Q: An arginine on one strand of the target hydrogen-bonds to the backbone of both chains of an antibody Fv. The target is a peptidase S24/S26A/S26B/S26C domain-containing protein from unclassified Elusimicrobiota.

Target sequence: MFVASEDYNDVGLKLDDRLIKRPAATFFLRAAGSEPDADIKDGDLLIVDRAEPPAPGKVIVAVVHGEMLTRRLPPGWREDDGLEVWGVVTFVIRAP

Starting Fv: VH: DVQLQESGPGLVKPSQSLSLTCTVTGYSITRKYGWNWIRQFPGNELEWMGYINYSGKIYYNPSLKSRISITRDTSKNQFFLQLNPVTTEDTATYYCARGFVTTMFLQYWGQGTLVTVSA VL: DIKMTQSPSLMSASPGEKVTMTCSASSSVQFIYWYQQKPRSSPKPWIYLTSKLASGVPARFSGSGSGTSYSLTISSMEAEDAATYYCQQATSYSSTFGAGTKLEIK

The two are predicted to dock like this:
Amino acid sequence: MFVASEDYNDVGLKLDDRLIKRPAATFFLRAAGSEPDADIKDGDLLIVDRAEPPAPGKVIVAVVHGEMLTRRLPPGWREDDGLEVWGVVTFVIRAP
Amino acid sequence: DVQLQESGPGLVKPSQSLSLTCTVTGYSITRKYGWNWIRQFPGNELEWMGYINYSGKIYYNPSLKSRISITRDTSKNQFFLQLNPVTTEDTATYYCARGFVTTMFLQYWGQGTLVTVSA
Amino acid sequence: DIKMTQSPSLMSASPGEKVTMTCSASSSVQFIYWYQQKPRSSPKPWIYLTSKLASGVPARFSGSGSGTSYSLTISSMEAEDAATYYCQQATSYSSTFGAGTKLEIK
């Protein structure tokens, strides 16, 4: 897990102010494996907000039989679908 | 107990349409899960063809997108496969299966029905 | 789209031998599934989420792997294990299977 360094030069902006809306509910996870329908690649740093409500089209971290995995929620998804949503991926950070 | 059963013609001529029905008993196709079609070629290779989920949304294998249609009749608890047009390369055993929508693990399979495409 | 390559396509093992077969993905995936199929039968769920045994699968089976490289292992071959094994990957909206490994008893 990483926390990005937030040094500014000119504009007085901090990346955590832009990326983290709820610090107490925000977690950083490293993706293991790719999920192309969610635009997630192996090794990506995921910013996950556990207080963000899941909804169709959002990318989530799911817990299935004790394993965490990423998925994009399909159109027509409902909360009674039996998928345990751990949190919503709000940003993906990737070094080229 | 959930059961899936494929039905339809076993012989189809080239350039015509292949149409199959999956009849589901013991579980409503509108309640949960993805309702999938899979085929197995004579060389035993498996191909996921597509599914219709419980909400009626459809996803197709891109390799079949121009030829495939999956629909359902919720009053009869059935879902359907149409493949048009077919060639002899579409000869296969066709399965329907229930799977999880977001993880696509296929837990319950029908017995399969052989469809031969031949002049 | 993600191609799954299984190796070998055909193998034999004597009772009691350790069996390992492989499944390679053309790009990194999060997990895979395995199915067992016997002649005249539909595929059966066998291993899910890479390493978890489906209900009723004997403990001699195991699955492992990550990224692009996965395997199914039988610690000690039994005659009833002769079958074809397929791996499967799935993204949120699509899925592909490997071509299968046919395992025969010697």

How should I read this complex?

A: Every structure and every effect on binding here comes from computation, not experiment. Numbering is sequential along each chain, and residues without a heavy-chain or light-chain label are the target's. That arginine is Arg71, flanked by a loop carrying Asp37 and another carrying Pro74.

Q: Do heavy-chain arginine 31 to glutamine and light-chain tyrosine 48 to histidine together improve recognition of the target?

A: Yes, predicted recognition improves, and this variant becomes the working design. The smaller histidine keeps the tyrosine's hydrogen bond to His65 but not its packing, while the glutamine, like the arginine, only grazes Arg78. Heavy-chain Thr102 and Thr103 gain packing on Arg71 and Val64, respectively. Neither substitution can be credited alone.

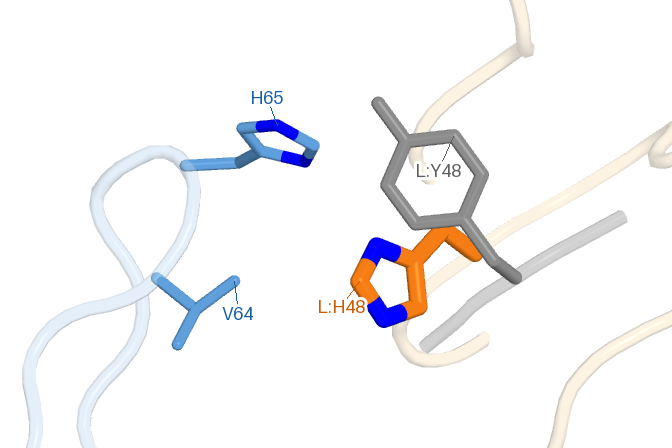
Light-chain tyrosine 48 to histidine near Val64 and His65, with the old side chain gray, the new one orange and target residues blue. Throughout, dashed lines are the polar contacts of just the one model drawn; only those that persist from model to model count as bonds in the text.

Q: With light-chain lysine 52 to arginine and tyrosine 93 to tryptophan, does the variant bind less or more avidly than the working design?

A: Less avidly, by prediction. The arginine preserves the salt bridge to Glu67 but no longer packs against it. The tryptophan repeats the tyrosine's contacts with Asp37, Arg72 and Pro74, so its extra bulk seems to buy little.

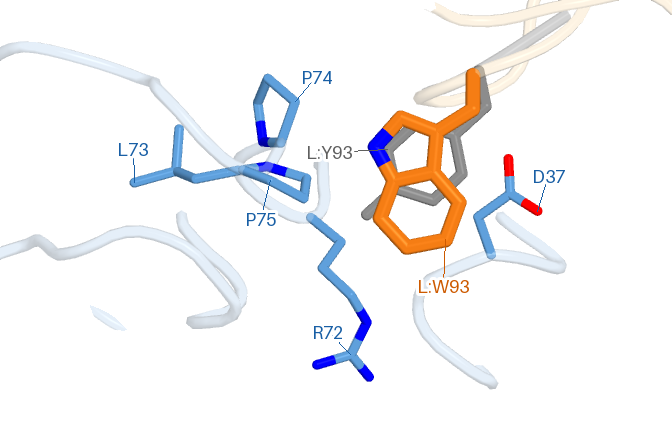
Light-chain tyrosine 93 to tryptophan beside Asp37, Arg72 and Pro74.

Q: Where does a variant with heavy-chain lysine 57 to arginine and light-chain tyrosine 93 to serine land relative to the working design?

A: Below it in predicted affinity. The arginine adds a hydrogen bond to the Pro75 backbone, and the serine adds one to Asp37. However, the ring's packing on Asp37, Arg72 and Pro74 disappears, which may outweigh those bonds.

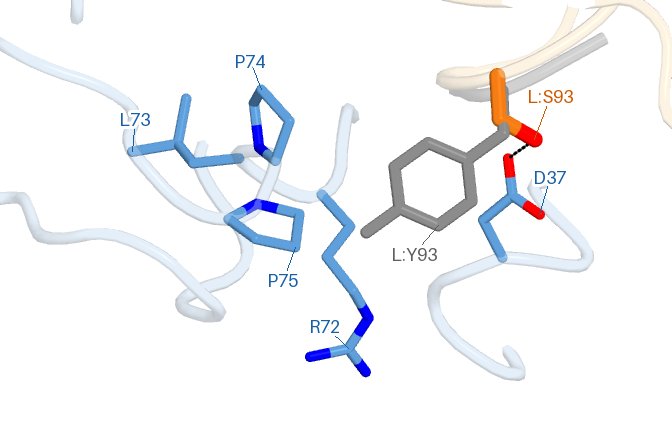
Light-chain tyrosine 93 to serine beside Asp37, Arg72 and Pro74.

Q: Do heavy-chain tyrosine 33 to isoleucine and threonine 103 to valine push affinity up or down?

A: Down, in the model. The isoleucine loses the tyrosine's faint contact with Asp81, and the valine rests on Leu69 rather than Val64. Heavy-chain Thr30 and Tyr54 also lose hydrogen bonds to Arg78. Either substitution could be responsible.

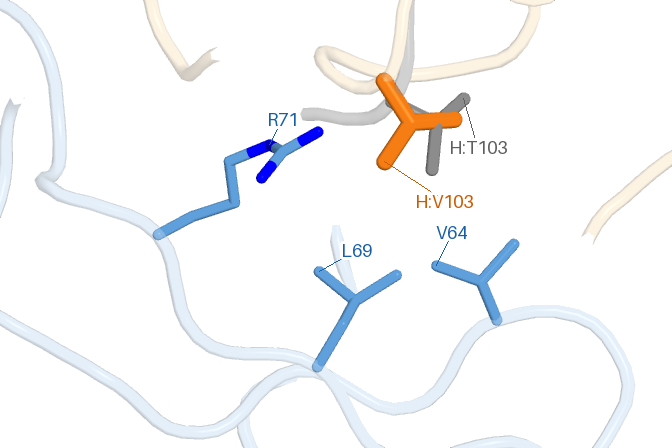
Heavy-chain threonine 103 to valine near Val64, Leu69 and Arg71.

Q: Does heavy-chain valine 101 to proline improve recognition?

A: No, predicted recognition worsens sharply, and no reliable complex emerges. The valine only brushes Pro74, but the next residue's backbone bonds to Arg71. Proline restricts backbone geometry and may distort this stretch of CDR-H3.

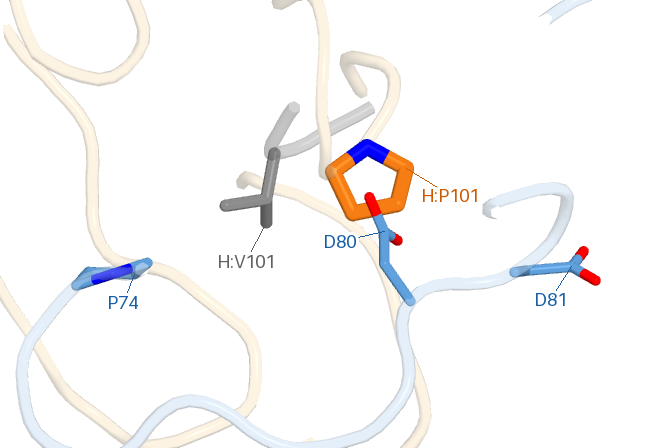
Heavy-chain valine 101 to proline, overlaid on the earlier pose, near Pro74, Asp80 and Asp81.

Q: Is binding less or more avid with heavy-chain serine 55 to tyrosine and light-chain leucine 49 to phenylalanine?

A: Far less avid, by prediction. The tyrosine reaches Trp77 but gives up the serine's hydrogen bond to the Gly76 backbone. The phenylalanine keeps Val64 and trades Glu67 for Leu69, while light-chain Phe31 loses its packing on Glu67 and Met68.

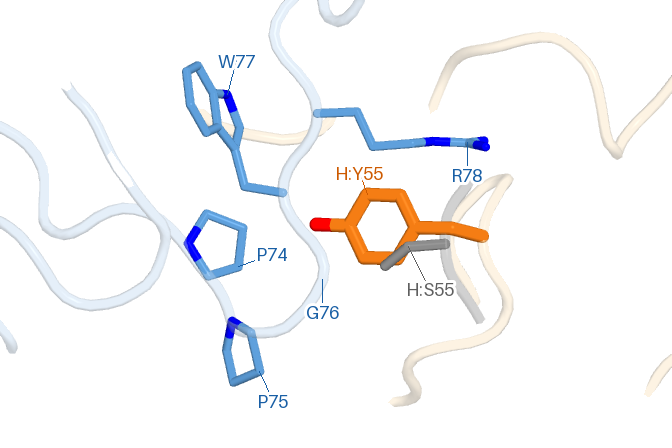
Heavy-chain serine 55 to tyrosine beside Gly76, Trp77 and Arg78.

Q: Where does the variant with heavy-chain tyrosine 33 to proline and light-chain leucine 49 to glutamate land?

A: Far below the working design in the predictions, with no dependable binding geometry. The leucine packs on Val64 and Glu67, so a glutamate there would face a hydrophobic side chain and a like charge. Proline, replacing a tyrosine that skims Asp81, could also disturb CDR-H1.

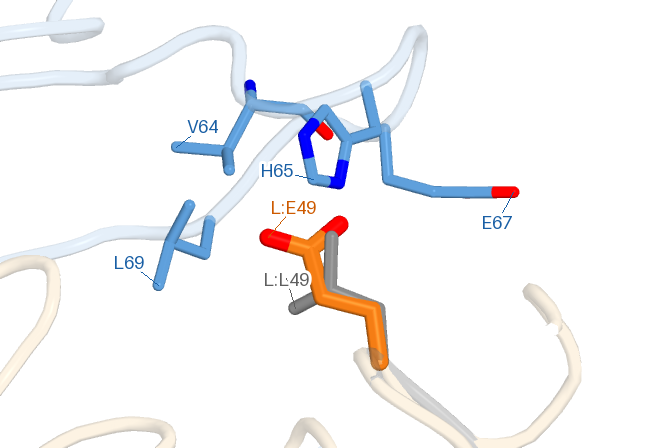
Light-chain leucine 49 to glutamate, overlaid on the earlier pose, near Val64 and Glu67.

Q: Do light-chain tyrosine 33 to phenylalanine and serine 94 to alanine move affinity up or down?

A: Steeply down, by prediction, and the Fv cannot be placed reliably. The tyrosine and serine make only marginal contact with Arg71 and Asp37, respectively, which hardly explains the drop. Each substitution removes a hydroxyl that might support the antibody's own loops.

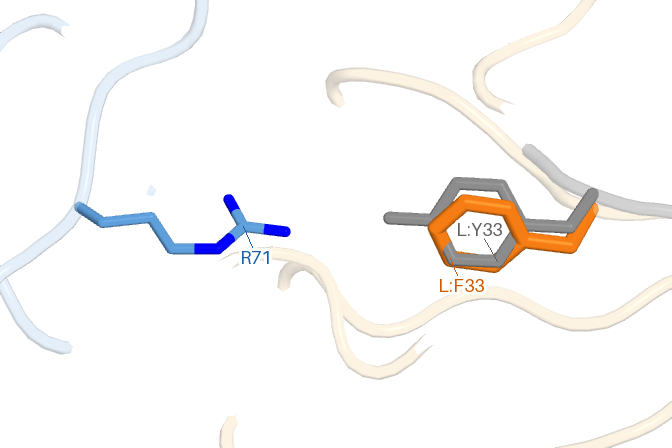
Light-chain tyrosine 33 to phenylalanine, overlaid on the earlier pose, near Arg71.

Q: Does light-chain leucine 49 to phenylalanine on its own improve recognition?

A: No, computed recognition is far worse. The ring touches Val64, His65 and Leu69 but leaves Glu67. Light-chain Phe31 again loses Glu67 and Met68, and heavy-chain Thr103 loses Val64, suggesting that the ring crowds its neighbours. This substitution could account for the earlier drop alongside heavy-chain Tyr55, whose own effect stays unknown.

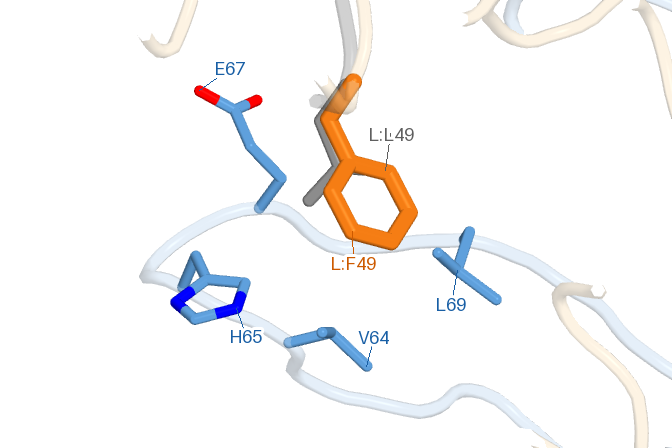
Light-chain leucine 49 to phenylalanine among Val64, His65, Glu67 and Leu69.

Q: Does the variant with light-chain tyrosine 33 to phenylalanine and threonine 91 to arginine bind less or more avidly?

A: Much less avidly, the model predicts, with no trustworthy pose. The threonine packs on Pro36 and hydrogen-bonds to Asp37, a close fit that a long arginine may not manage despite its complementary charge. Both variants that remove the tyrosine's hydroxyl near Arg71 fare badly, making that substitution suspect, though it is never isolated.

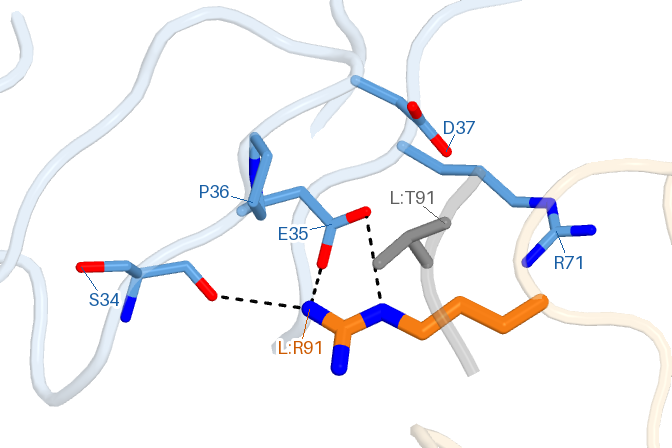
Light-chain threonine 91 to arginine near Pro36, Asp37 and Arg71.

Q: Where does heavy-chain threonine 103 to phenylalanine land relative to the working design?

A: Far below it in predicted binding, without a credible complex. The threonine sits against Val64, close to Leu69 and Arg71, and that space is probably too tight for an aromatic ring.

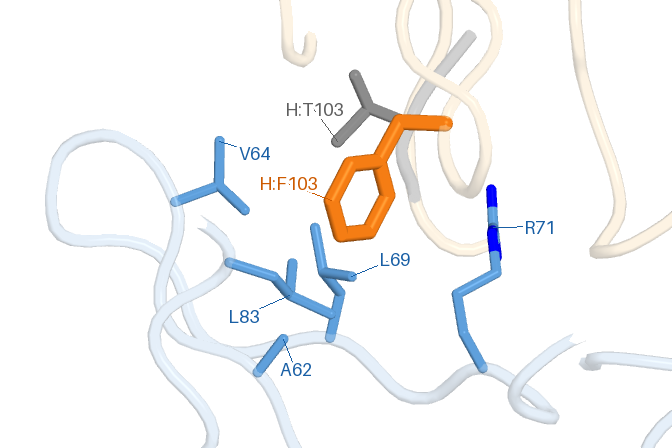
Heavy-chain threonine 103 to phenylalanine near Val64, Leu69 and Arg71.

Q: Does light-chain serine 92 to aspartate push affinity up or down?

A: Far down, by prediction, leaving no convincing pose. The serine hydrogen-bonds to Glu35 and the Arg72 backbone, while its own backbone bonds to Glu35 and Asp37. Aspartate lacks the hydroxyl donor and would put negative charge between acidic residues, likely disrupting this network.

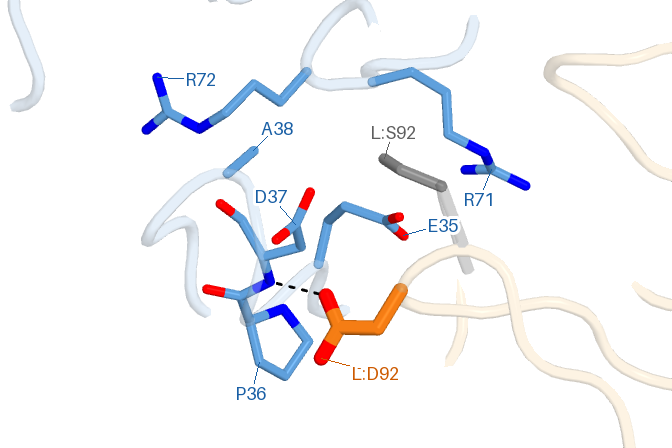
Light-chain serine 92 to aspartate among Glu35, Asp37 and Arg72.

Q: Do heavy-chain tyrosine 54 to phenylalanine and light-chain phenylalanine 31 to glutamate improve recognition?

A: No, predicted recognition worsens. Without the hydroxyl, the heavy-chain ring loses its bond to the Arg78 backbone and its packing on Trp77 and Arg78, merely grazing Asp80. The glutamate forms a salt bridge with Arg71 and keeps Leu69, but gives up Glu67 and Met68. The new charge pair apparently cannot repay these losses.

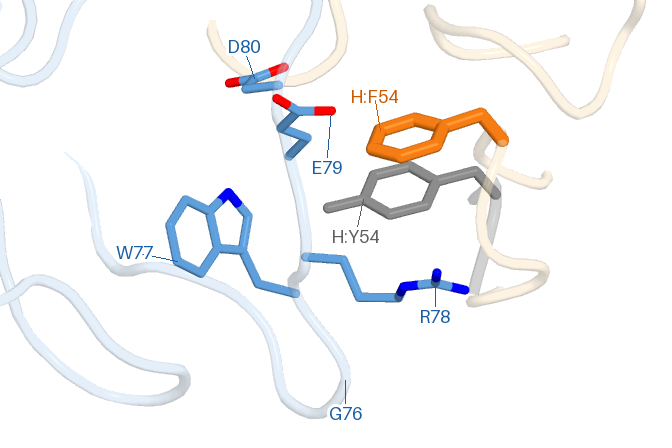
Heavy-chain tyrosine 54 to phenylalanine near Trp77, Arg78 and Asp80.

Q: With heavy-chain threonine 102 to isoleucine and light-chain valine 29 to leucine, is binding less or more avid?

A: More avid, by prediction, and both substitutions enter the working design. The isoleucine retains the backbone bond to Arg71 and the packing on Arg71 and Leu83, where a more hydrophobic side chain plausibly fits better. The leucine, like the valine, only skims Ala32, Gly33 and Ser34. The unchanged contacts do not reveal which substitution helps.

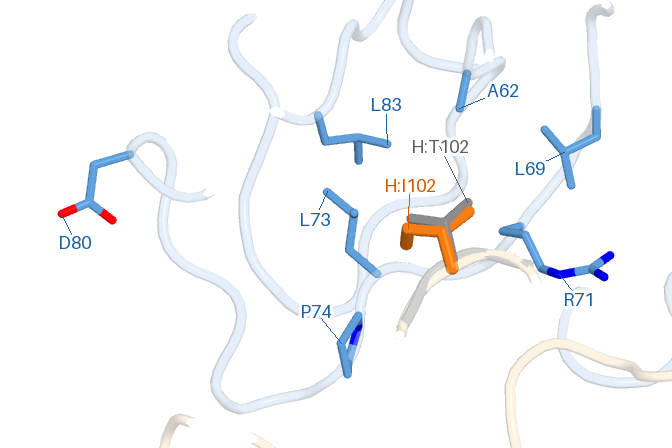
Heavy-chain threonine 102 to isoleucine among Arg71, Pro74 and Leu83.

Q: Where does heavy-chain valine 101 to leucine land relative to the working design?

A: Above it in predicted affinity, so it is carried forward. The longer leucine packs against Pro74, which valine only brushes. It probably adds nonpolar contact without the backbone constraint that proline imposes here.

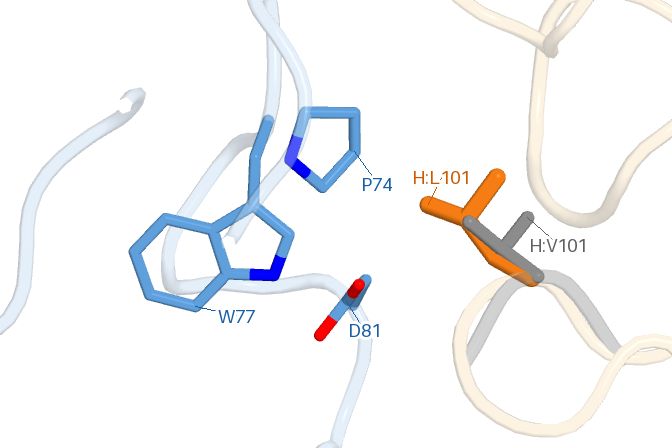
Heavy-chain valine 101 to leucine near Pro74, Trp77 and Asp81.

Q: Does heavy-chain tyrosine 59 to isoleucine push affinity up or down?

A: Up, in the model, and it is kept. The tyrosine packs on Pro74, whereas the isoleucine only grazes Pro74 and Pro75. Meanwhile heavy-chain Asn53 gains a hydrogen bond to the Pro75 backbone and heavy-chain Tyr54 packs on Asp81, though heavy-chain Thr30 loses its bond to Arg78. The smaller side chain may let CDR-H2 settle more favorably.

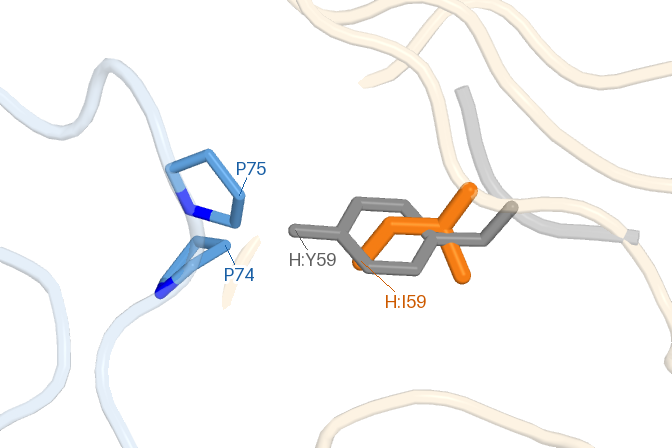
Heavy-chain tyrosine 59 to isoleucine beside Pro74 and Pro75.

Q: Which design is best overall?

A: That last variant, which is predicted to bind far better than the start, with a confidently modelled interface. It carries heavy-chain Gln31, Ile59, Leu101 and Ile102, and light-chain Leu29 and His48.

Final Fv: VH: DVQLQESGPGLVKPSQSLSLTCTVTGYSITQKYGWNWIRQFPGNELEWMGYINYSGKIIYNPSLKSRISITRDTSKNQFFLQLNPVTTEDTATYYCARGFLITMFLQYWGQGTLVTVSA VL: DIKMTQSPSLMSASPGEKVTMTCSASSSLQFIYWYQQKPRSSPKPWIHLTSKLASGVPARFSGSGSGTSYSLTISSMEAEDAATYYCQQATSYSSTFGAGTKLEIK

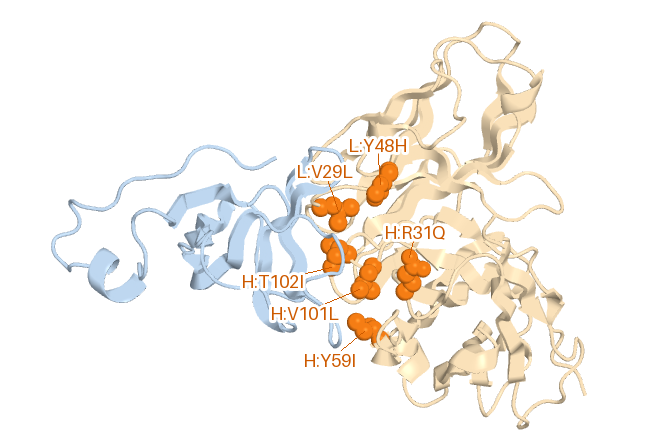
The whole final complex, with the target pale blue, the binder pale orange and side chains that differ from the start as orange spheres.

Q: What does this target want from a binder?

A: The predictions favor backbone hydrogen bonds to Arg71 from heavy-chain Ile102 and light-chain Ala90, with aliphatic side chains at heavy-chain 101 and 102 covering Pro74 and Leu83. The acidic loop at Glu35 and Asp37 suits small hydroxyl residues, light-chain Thr91 and Ser92, with light-chain Tyr93 packing alongside.

Around Val64, modest size is favored, as in heavy-chain Thr103 and light-chain Leu49, while light-chain Phe31 covers Glu67 to Leu69 and light-chain Lys52 pairs with Glu67. Heavy-chain Asn53, Tyr54 and Ser55 supply polar groups to the backbone from Pro75 to Arg78, and isoleucine is preferred over tyrosine at nearby heavy-chain 59.

The predictions most clearly disfavor phenylalanine at light-chain 49 or heavy-chain 103, aspartate at light-chain 92 and proline at heavy-chain 101. Paired substitutions also suggest caution about removing tyrosine hydroxyls or trading established packing for a new polar bond.